The target is the flagellar protein FlhE from Azospirillum palustre.

Target sequence: MENIGMTFGIKKMAAVATAALTFAAVASAANAAAWSSQGYGTIMYQTNWVYWGTTIQPVGSIPATATISSLSWSISSSSSQPAYNAGKRYRLCHNTKSGTCVDTSSPSGSSSVFNGYAANKPFQIGTFVSYSSTVSMTPTINVGTEQVIVNYNY

Starting minibinder sequence: MEFKVFDENGKELLTDEELDKVIEEIAKKYSEKKDGKELTEEEFFELLKNDDEFFNFVFEIFKEYFKEKGEEFKRISLMEGDKGIRLLLYKN

Backbone model:
Amino acid sequence: MENIGMTFGIKKMAAVATAALTFAAVASAANAAAWSSQGYGTIMYQTNWVYWGTTIQPVGSIPATATISSLSWSISSSSSQPAYNAGKRYRLCHNTKSGTCVDTSSPSGSSSVFNGYAANKPFQIGTFVSYSSTVSMTPTINVGTEQVIVNYNY
Amino acid sequence: MEFKVFDENGKELLTDEELDKVIEEIAKKYSEKKDGKELTEEEFFELLKNDDEFFNFVFEIFKEYFKEKGEEFKRISLMEGDKGIRLLLYKN
Repeated sequence: MENIGMTFGIKKMAAVATAALTFAAVASAANAAAWSSQGYGTIMYQTNWVYWGTTIQPVGSIPATATISSLSWSISSSSSQPAYNAGKRYRLCHNTKSGTCVDTSSPSGSSSVFNGYAANKPFQIGTFVSYSSTVSMTPTINVGTEQVIVNYNY
Repeated sequence: MEFKVFDENGKELLTDEELDKVIEEIAKKYSEKKDGKELTEEEFFELLKNDDEFFNFVFEIFKEYFKEKGEEFKRISLMEGDKGIRLLLYKN
């Protein structure tokens, strides 16, 4: 419990007892905000190819010192055969497809994986269907909106 | 590395000969912008994957190529697989 105060509390702790300290200690009130934006995916017609969506740009004036405190995402797509639906994967990338990426099987969720990364950078999402071989999918999968919400401290 | 260009329905848009000509145009315009610096094949694919400015530059050249043939593409995306890279062009 208490050791966590200095790892995150540097950014937060000017107050004590969560409310007991009355002097100018560094138990600080954090500056927190968020931006939300979306991109659009593609039609996926083969397994085992990564299909990159559009760049998801920050919205608003994001301070250069802002760091991510959480990422939420929501990606819509159509269905195909069960085996292909089960193989759907989402590559979430900070600072576009050339930046740092992590894969998830969840079309929506939240994560701390980018915490501490610059909040004023775009995101980009790749989608793919993991499968034992590269085959054409019938029906194809249409990836629609790729929304992110970036919470940040500054 | 395999490099091909498809429309949004998975139809291949260019023969190898046609694609080679567009790649030559990309290389020529790149050299003009970079004071004669030559664009190698390895550098082309590295920039295509990792440099958004270059990716948009490539798209503008493909867009003009197809516009002269009566087709207007509005968006481009990149496909990456174990066997290569494909570009996917959209009319919407």

All structures here are computed, and every outcome comes from comparing predicted interfaces rather than from measurement.

Problem 1. Binder Glu8, in a loop, grazes target Ile43. What does E8W do to predicted affinity?

Solution. Nothing meaningful, so the starting design remains the running best. Trp8 rests against target Ile43 and binder Tyr90 gains a hydrogen bond to target Thr42, but these contacts apparently add little.

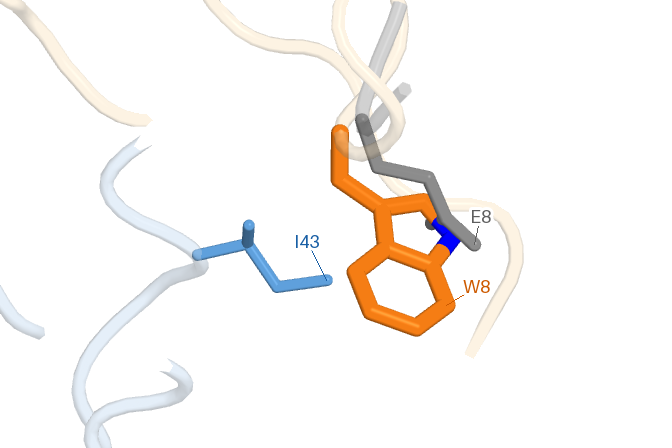
E8W beside target Ile43, with the old side chain gray, the new one orange and the target blue. Only one of the repeated predictions is pictured each time, with dashes for its possible hydrogen bonds; the discussion ignores those that don't recur across predictions.

Problem 2. Binder Leu88, on strand 3, lies against target Tyr51. In your opinion, does L88I push predicted affinity up or down?

Solution. Far down, and it is discarded. No reliable binding arrangement emerges; perhaps isoleucine, which branches nearer the backbone, fits poorly in these surroundings.

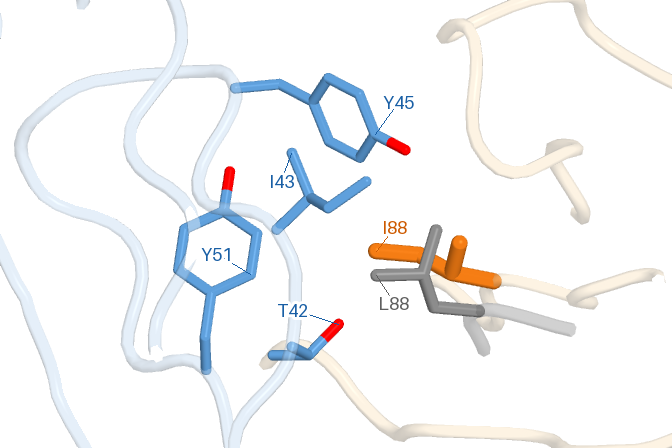
L88I near target Thr42, Ile43, Tyr45 and Tyr51.

Problem 3. Binder Lys49 brushes target Lys97; binder Glu80 pairs backbones with target Val50 and hydrogen-bonds to Trp52; binder Arg86 hydrogen-bonds to target Gln46 and leans on Trp49. Is predicted binding preserved in K49E+E80F+R86Y?

Solution. No, it is greatly reduced, and the mutant is dropped. It cannot be placed with confidence. The aromatic rings may disrupt useful polar contacts, though no single mutation can be blamed.

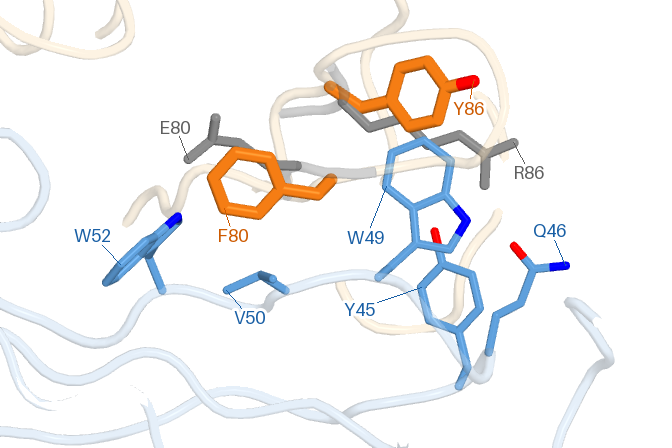
E80F+R86Y laid onto the earlier pose, near target Gln46, Trp49, Val50 and Trp52.

Problem 4. Binder Asn50, on helix 2, sits against target Ser98 and makes a backbone hydrogen bond to it. What happens to predicted affinity when N50S is introduced?

Solution. It rises, and this mutant becomes the running best. Ser50 keeps the bond but gives up the packing. A smaller side chain may sit more easily beside this target loop, though no new contact explains the gain.

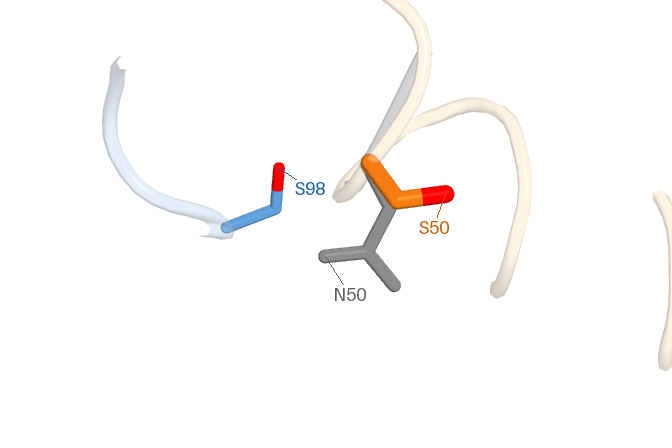
N50S beside target Ser98, with the old binder laid onto the new pose.

Problem 5. Binder Glu42 has no steady target partner, binder Leu48 grazes target Lys97, and binder Glu80 pairs with target Val50. Would E42D+L48S+E80Y hurt the modelled grip?

Solution. Yes, severely, so it is set aside. No convincing complex forms. Serine might destabilize helix 2, or tyrosine might crowd the strand pairing.

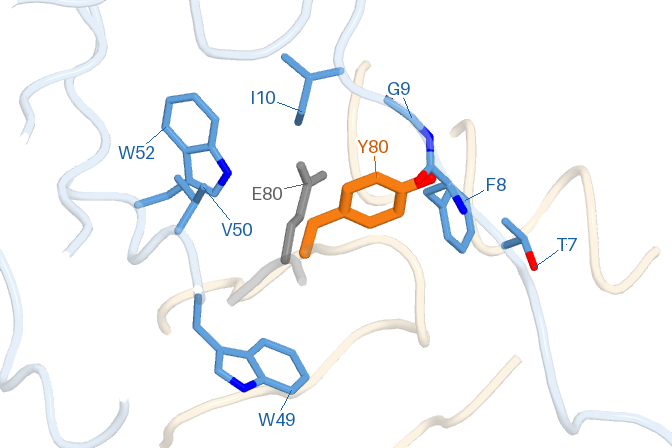
E80Y laid onto the earlier pose, near target Ile10, Trp49, Val50 and Trp52.

Problem 6. With N50S in place, binder Leu88 contacts target Tyr45 and Tyr51. What does L88I do to predicted affinity now?

Solution. It lowers it sharply and is rejected. Again the placement is uncertain, suggesting that leucine's shape suits these tyrosines in the current interface.

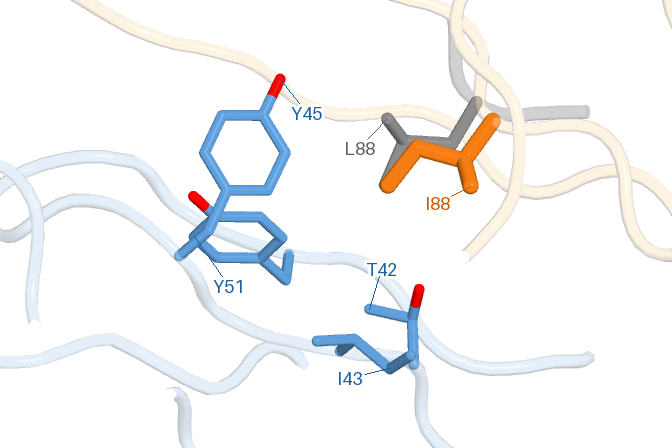
L88I beside target Thr42, Ile43, Tyr45 and Tyr51.

Problem 7. Binder Ser77, on strand 2, lightly touches target Thr42 and Trp52. Would you say S77N moves predicted affinity up or down?

Solution. Far down, so serine stays. There is no dependable pose to inspect, but the longer amide may lack room as the binder currently sits.

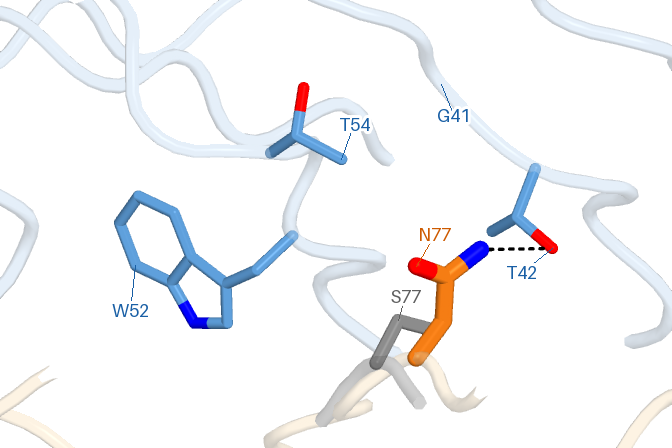
S77N near target Gly41, Thr42, Trp52 and Thr54.

Problem 8. Binder Glu80, on strand 2, pairs backbones with target Val50. Is predicted binding preserved in E80T?

Solution. No, it is reduced, and glutamate is kept. Thr80 retains the pairing and hydrogen-bonds to target Trp52, while binder Tyr90 gains a bond to target Thr42. These contacts do not explain the loss.

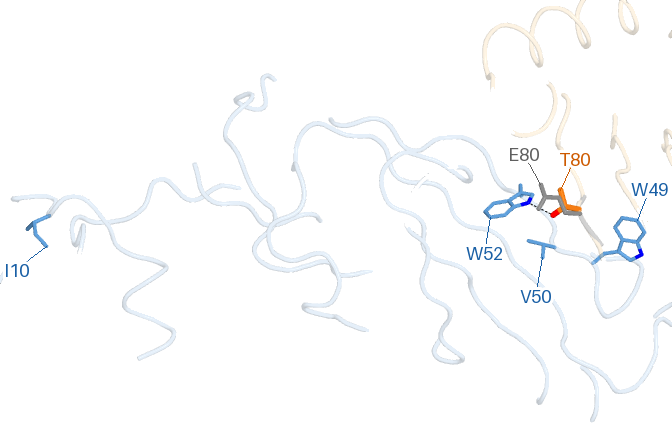
E80T near target Ile10, Trp49, Val50 and Trp52.

Problem 9. Binder Met79, on strand 2, nestles against target Tyr45, Trp49 and Tyr51. What happens to predicted affinity with M79A?

Solution. It rises greatly, giving a new running best. Ala79 packs only against target Tyr51, and the pose shifts. Binder Tyr90 gains a hydrogen bond to target Thr42, while binder Asp52 loses its salt bridge to target Lys97 and binder Leu78 its packing against target Trp52. Removing bulk probably lets the strand settle better against this aromatic surface.

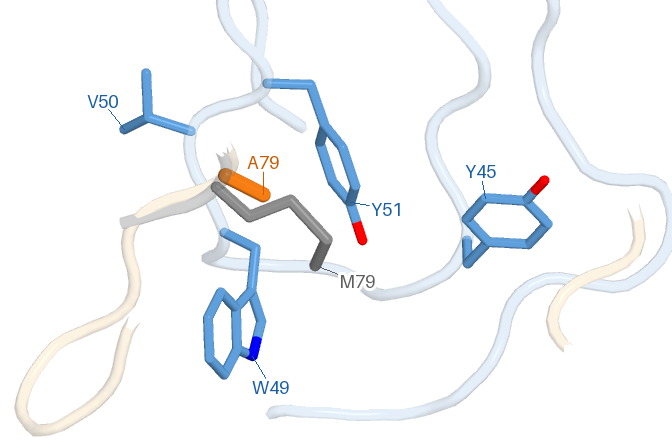
M79A beside target Tyr45, Trp49, Val50 and Tyr51.

Problem 10. Binder Asp52 skims target Thr55, Thr96 and Lys97; binder Glu80 hydrogen-bonds to target Val50 and Trp52; binder Gly81 grazes target Asn48 and Trp49. Would D52P+E80Q+G81D hurt the modelled grip?

Solution. Yes, it weakens, and the mutant is dropped. The binder docks differently, with Pro52 against target Ser72, Trp73, Ser74 and Ile149, Gln80 paired with target Ala34, and Asp81 lacking a steady partner. The move suggests that the combination suits the original site poorly.

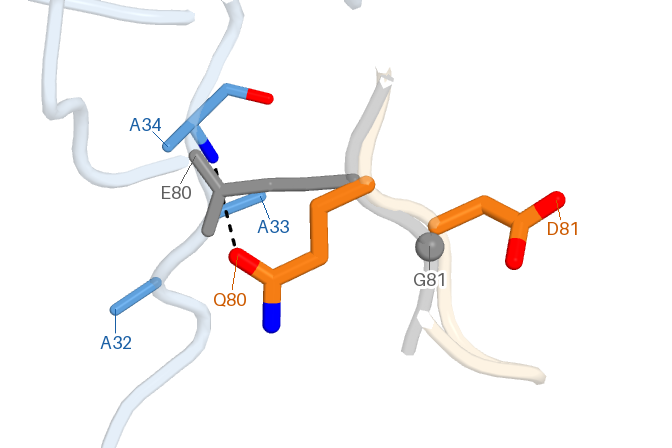
E80Q+G81D near target Ala32, Ala33 and Ala34, with the old binder laid onto the new pose.

Problem 11. Binder Gly81, on strand 2, only just reaches target Asn48 and Trp49. What does G81D alone do to predicted affinity?

Solution. It lowers it greatly, so glycine stays. Asp81 packs against and hydrogen-bonds to target Trp49, but binder Lys49 loses its backbone hydrogen bond to target Lys97. Shielding a charge from water beside the ring may cost more than the new contact repays.

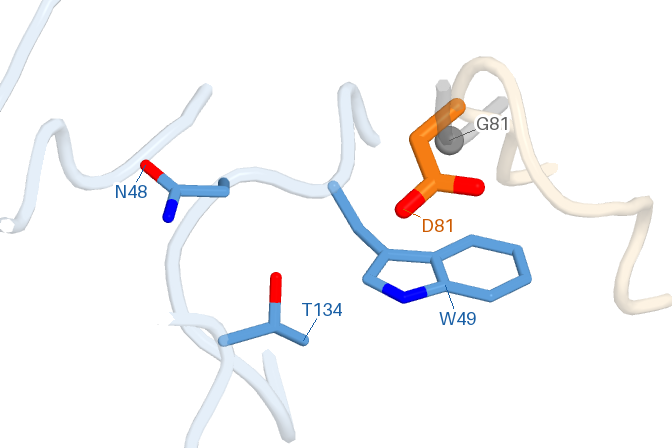
G81D near target Asn48, Trp49 and Thr134.

Problem 12. Binder Glu8 makes a backbone hydrogen bond to target Tyr45, binder Ser77 hydrogen-bonds to target Thr42, and binder Leu88 rests on target Tyr45 and Tyr51. In your view, does E8Q+S77N+L88I push predicted affinity up or down?

Solution. Up, and all three join the running best. Asn77 hydrogen-bonds to the target backbone at Tyr40 and Trp52 and packs against Thr42, while binder Gln8 and Ile88 make only glancing contacts. Binder Phe6 now meets target Tyr45, and binder Arg75 engages target Tyr40 and Gly41. S77N and L88I each failed earlier, so the shift after M79A, or the combination itself, may make room for them.

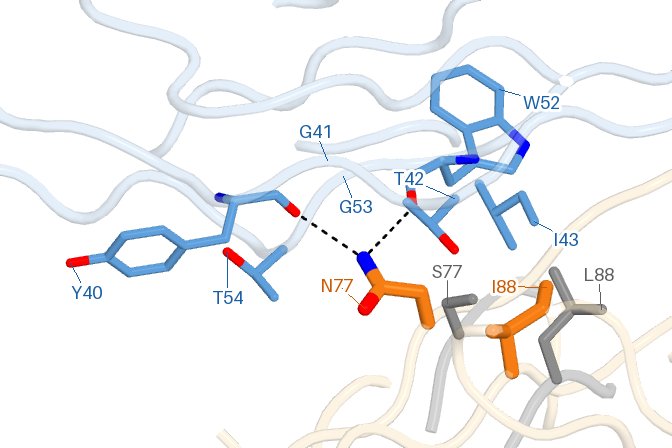
S77N+L88I near target Tyr40, Gly41, Thr42, Ile43 and Trp52.

Problem 13. Binder Asp52, on helix 3, hydrogen-bonds to target Thr55; binder Gly81 grazes target Trp49; binder Ile88 brushes target Thr42, Ile43, Tyr45 and Tyr51. Is predicted binding preserved in D52E+G81N+I88R?

Solution. Yes, essentially, and the running best is unchanged. Glu52 keeps the bond, reaches target Thr96 and forms a salt bridge with target Lys97. Asn81 lies against target Trp49, and Arg88 hydrogen-bonds to target Tyr45. Contacts lost by binder Phe6, Lys49 and Tyr90 may cancel these gains.

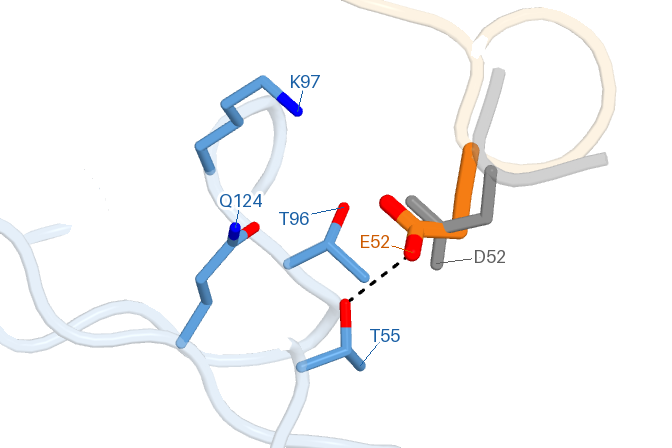
D52E near target Thr55, Thr96, Lys97 and Gln124.

Problem 14. Binder Leu78 pairs backbones with target Trp52; binder Arg86 engages target Tyr45, Gln46 and Trp49; binder Tyr90 hydrogen-bonds to target Thr42 and Ile43. What happens to predicted affinity with L78V+R86Q+Y90L?

Solution. It falls steeply, and the mutant is rejected. Val78 keeps the pairing and Gln86 hydrogen-bonds to target Gln46 and Tyr51, but Leu90 finds no steady partner. Binder Arg75 and Asn77 also lose their bonds to the target backbone. Losing this polar network is a likely cause, though the mutations' effects cannot be separated.

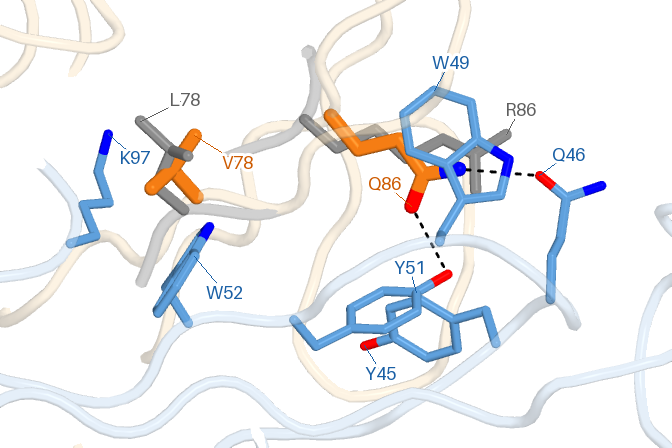
L78V+R86Q near target Gln46, Trp49, Tyr51, Trp52 and Lys97.

Problem 15. Binder Arg75, on strand 2, lies along target Tyr40 and Thr54 and hydrogen-bonds to the backbone of target Gly41. Would R75I hurt the modelled grip?

Solution. Yes, badly, so arginine stays. Ile75 makes no lasting contact, and binder Phe6 and Asn77 lose contacts too. Isoleucine has no hydrogen-bonding tip and probably lacks the reach needed here.

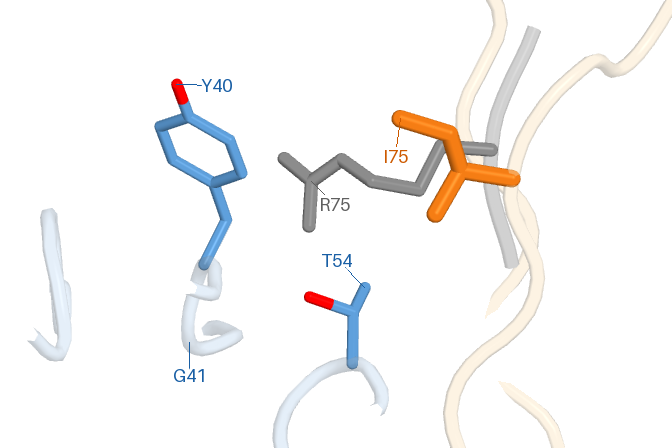
R75I beside target Tyr40, Gly41 and Thr54.

Problem 16. Binder Asp7, on strand 1, has no steady target contact. What does D7E do to predicted affinity?

Solution. It lowers it and is not kept. Glu7 grazes target Tyr45, and binder Gln8 and Ser50 gain backbone hydrogen bonds, but binder Phe6 loses its packing against that tyrosine. The ring contact may matter more than the added bonds.

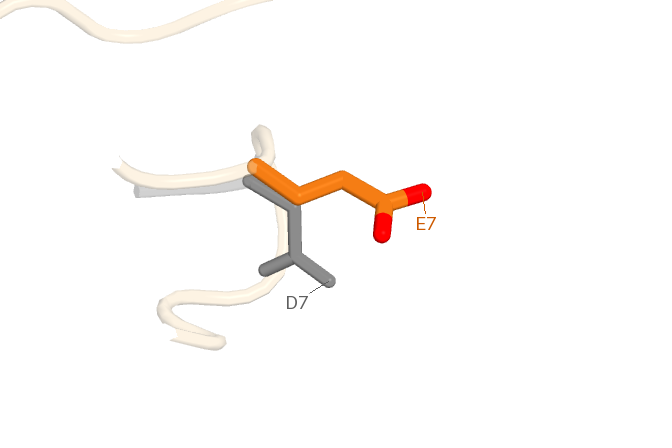
D7E, with no target residue close enough to draw.

Problem 17. Binder Gln8 lightly touches target Ile43. Do you think Q8T sends predicted affinity up or down?

Solution. Far down, so glutamine stays. Thr8 packs against target Ile43 and makes a backbone hydrogen bond to target Tyr45. However, binder Phe6 leaves that tyrosine and binder Asn77 loses its bond to target Tyr40, suggesting that the loop gains contact at the expense of the wider interface.

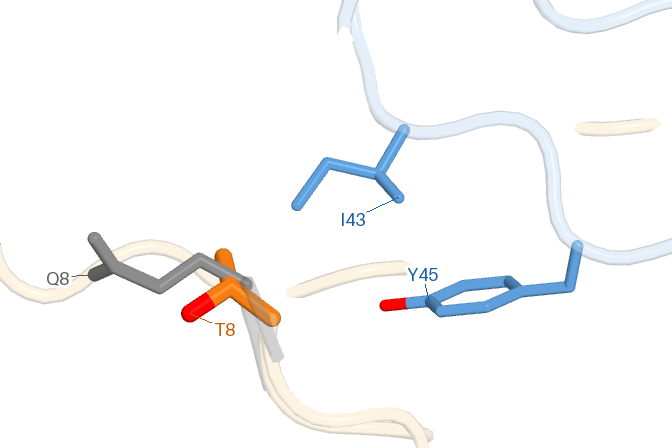
Q8T beside target Ile43 and Tyr45.

Problem 18. Binder Gly81 just brushes target Trp49. Is predicted binding preserved in G81V?

Solution. No, it is greatly reduced, and the mutation is discarded. No trustworthy pose emerges. Branched valine may crowd the tryptophan or resist a backbone shape that glycine adopts easily.

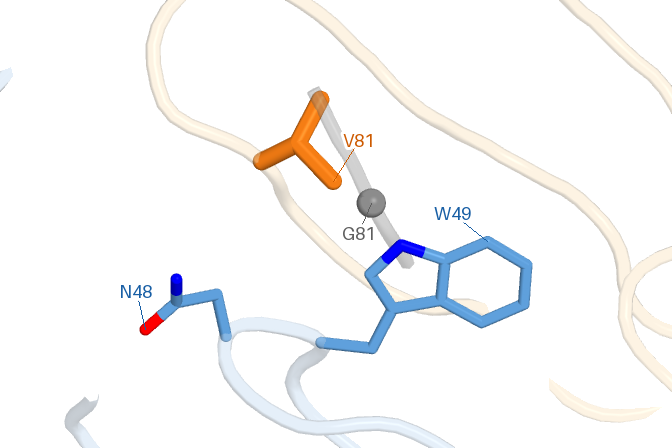
G81V near target Asn48 and Trp49.

The best design overall carries E8Q+N50S+S77N+M79A+L88I and is predicted, with a confident interface, to bind far better than the start.

Final sequence: MEFKVFDQNGKELLTDEELDKVIEEIAKKYSEKKDGKELTEEEFFELLKSDDEFFNFVFEIFKEYFKEKGEEFKRINLAEGDKGIRLILYKN

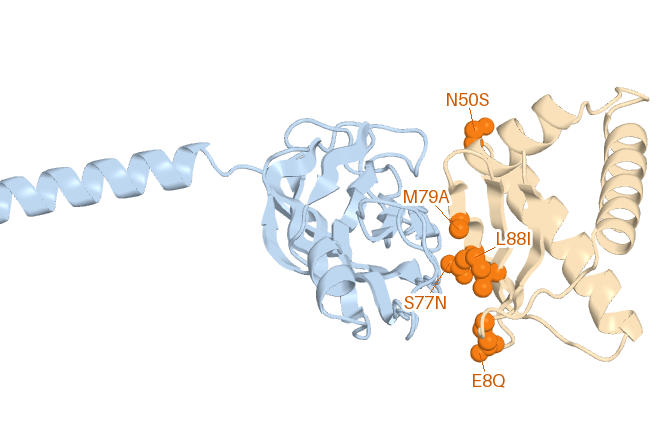
The whole final complex, with the target pale blue, the binder pale orange and side chains that differ from the start as orange spheres.

The predictions favor a binder strand whose positions 78 and 80 pair backbones with target Trp52 and Val50, with a small alanine at 79 against target Tyr51 and glutamate at 80. They also favor a polar network over target residues 40 to 43, supplied by the binder's long Arg75, the amide of Asn77 and Tyr90. Binder Phe6 and Arg86 cover target Tyr45, the arginine also reaching target Gln46 and Trp49. On the binder's helices, serine is preferred to asparagine at 50, while Lys49 and Asp52 hydrogen-bond to target Lys97 and Thr55.

Within the binder, the predictions disfavor isoleucine at 75, threonine at 8 or 80, glutamate at 7, and aspartate or valine at 81, although asparagine at 81 is tolerated in one combination. Combinations that put an aromatic ring at 80 or remove Tyr90 also fare poorly. Asn77 and Ile88 depend on context, succeeding only together, alongside Gln8 and Ala79. An added local contact is no sure gain, especially when the rest of the interface loosens.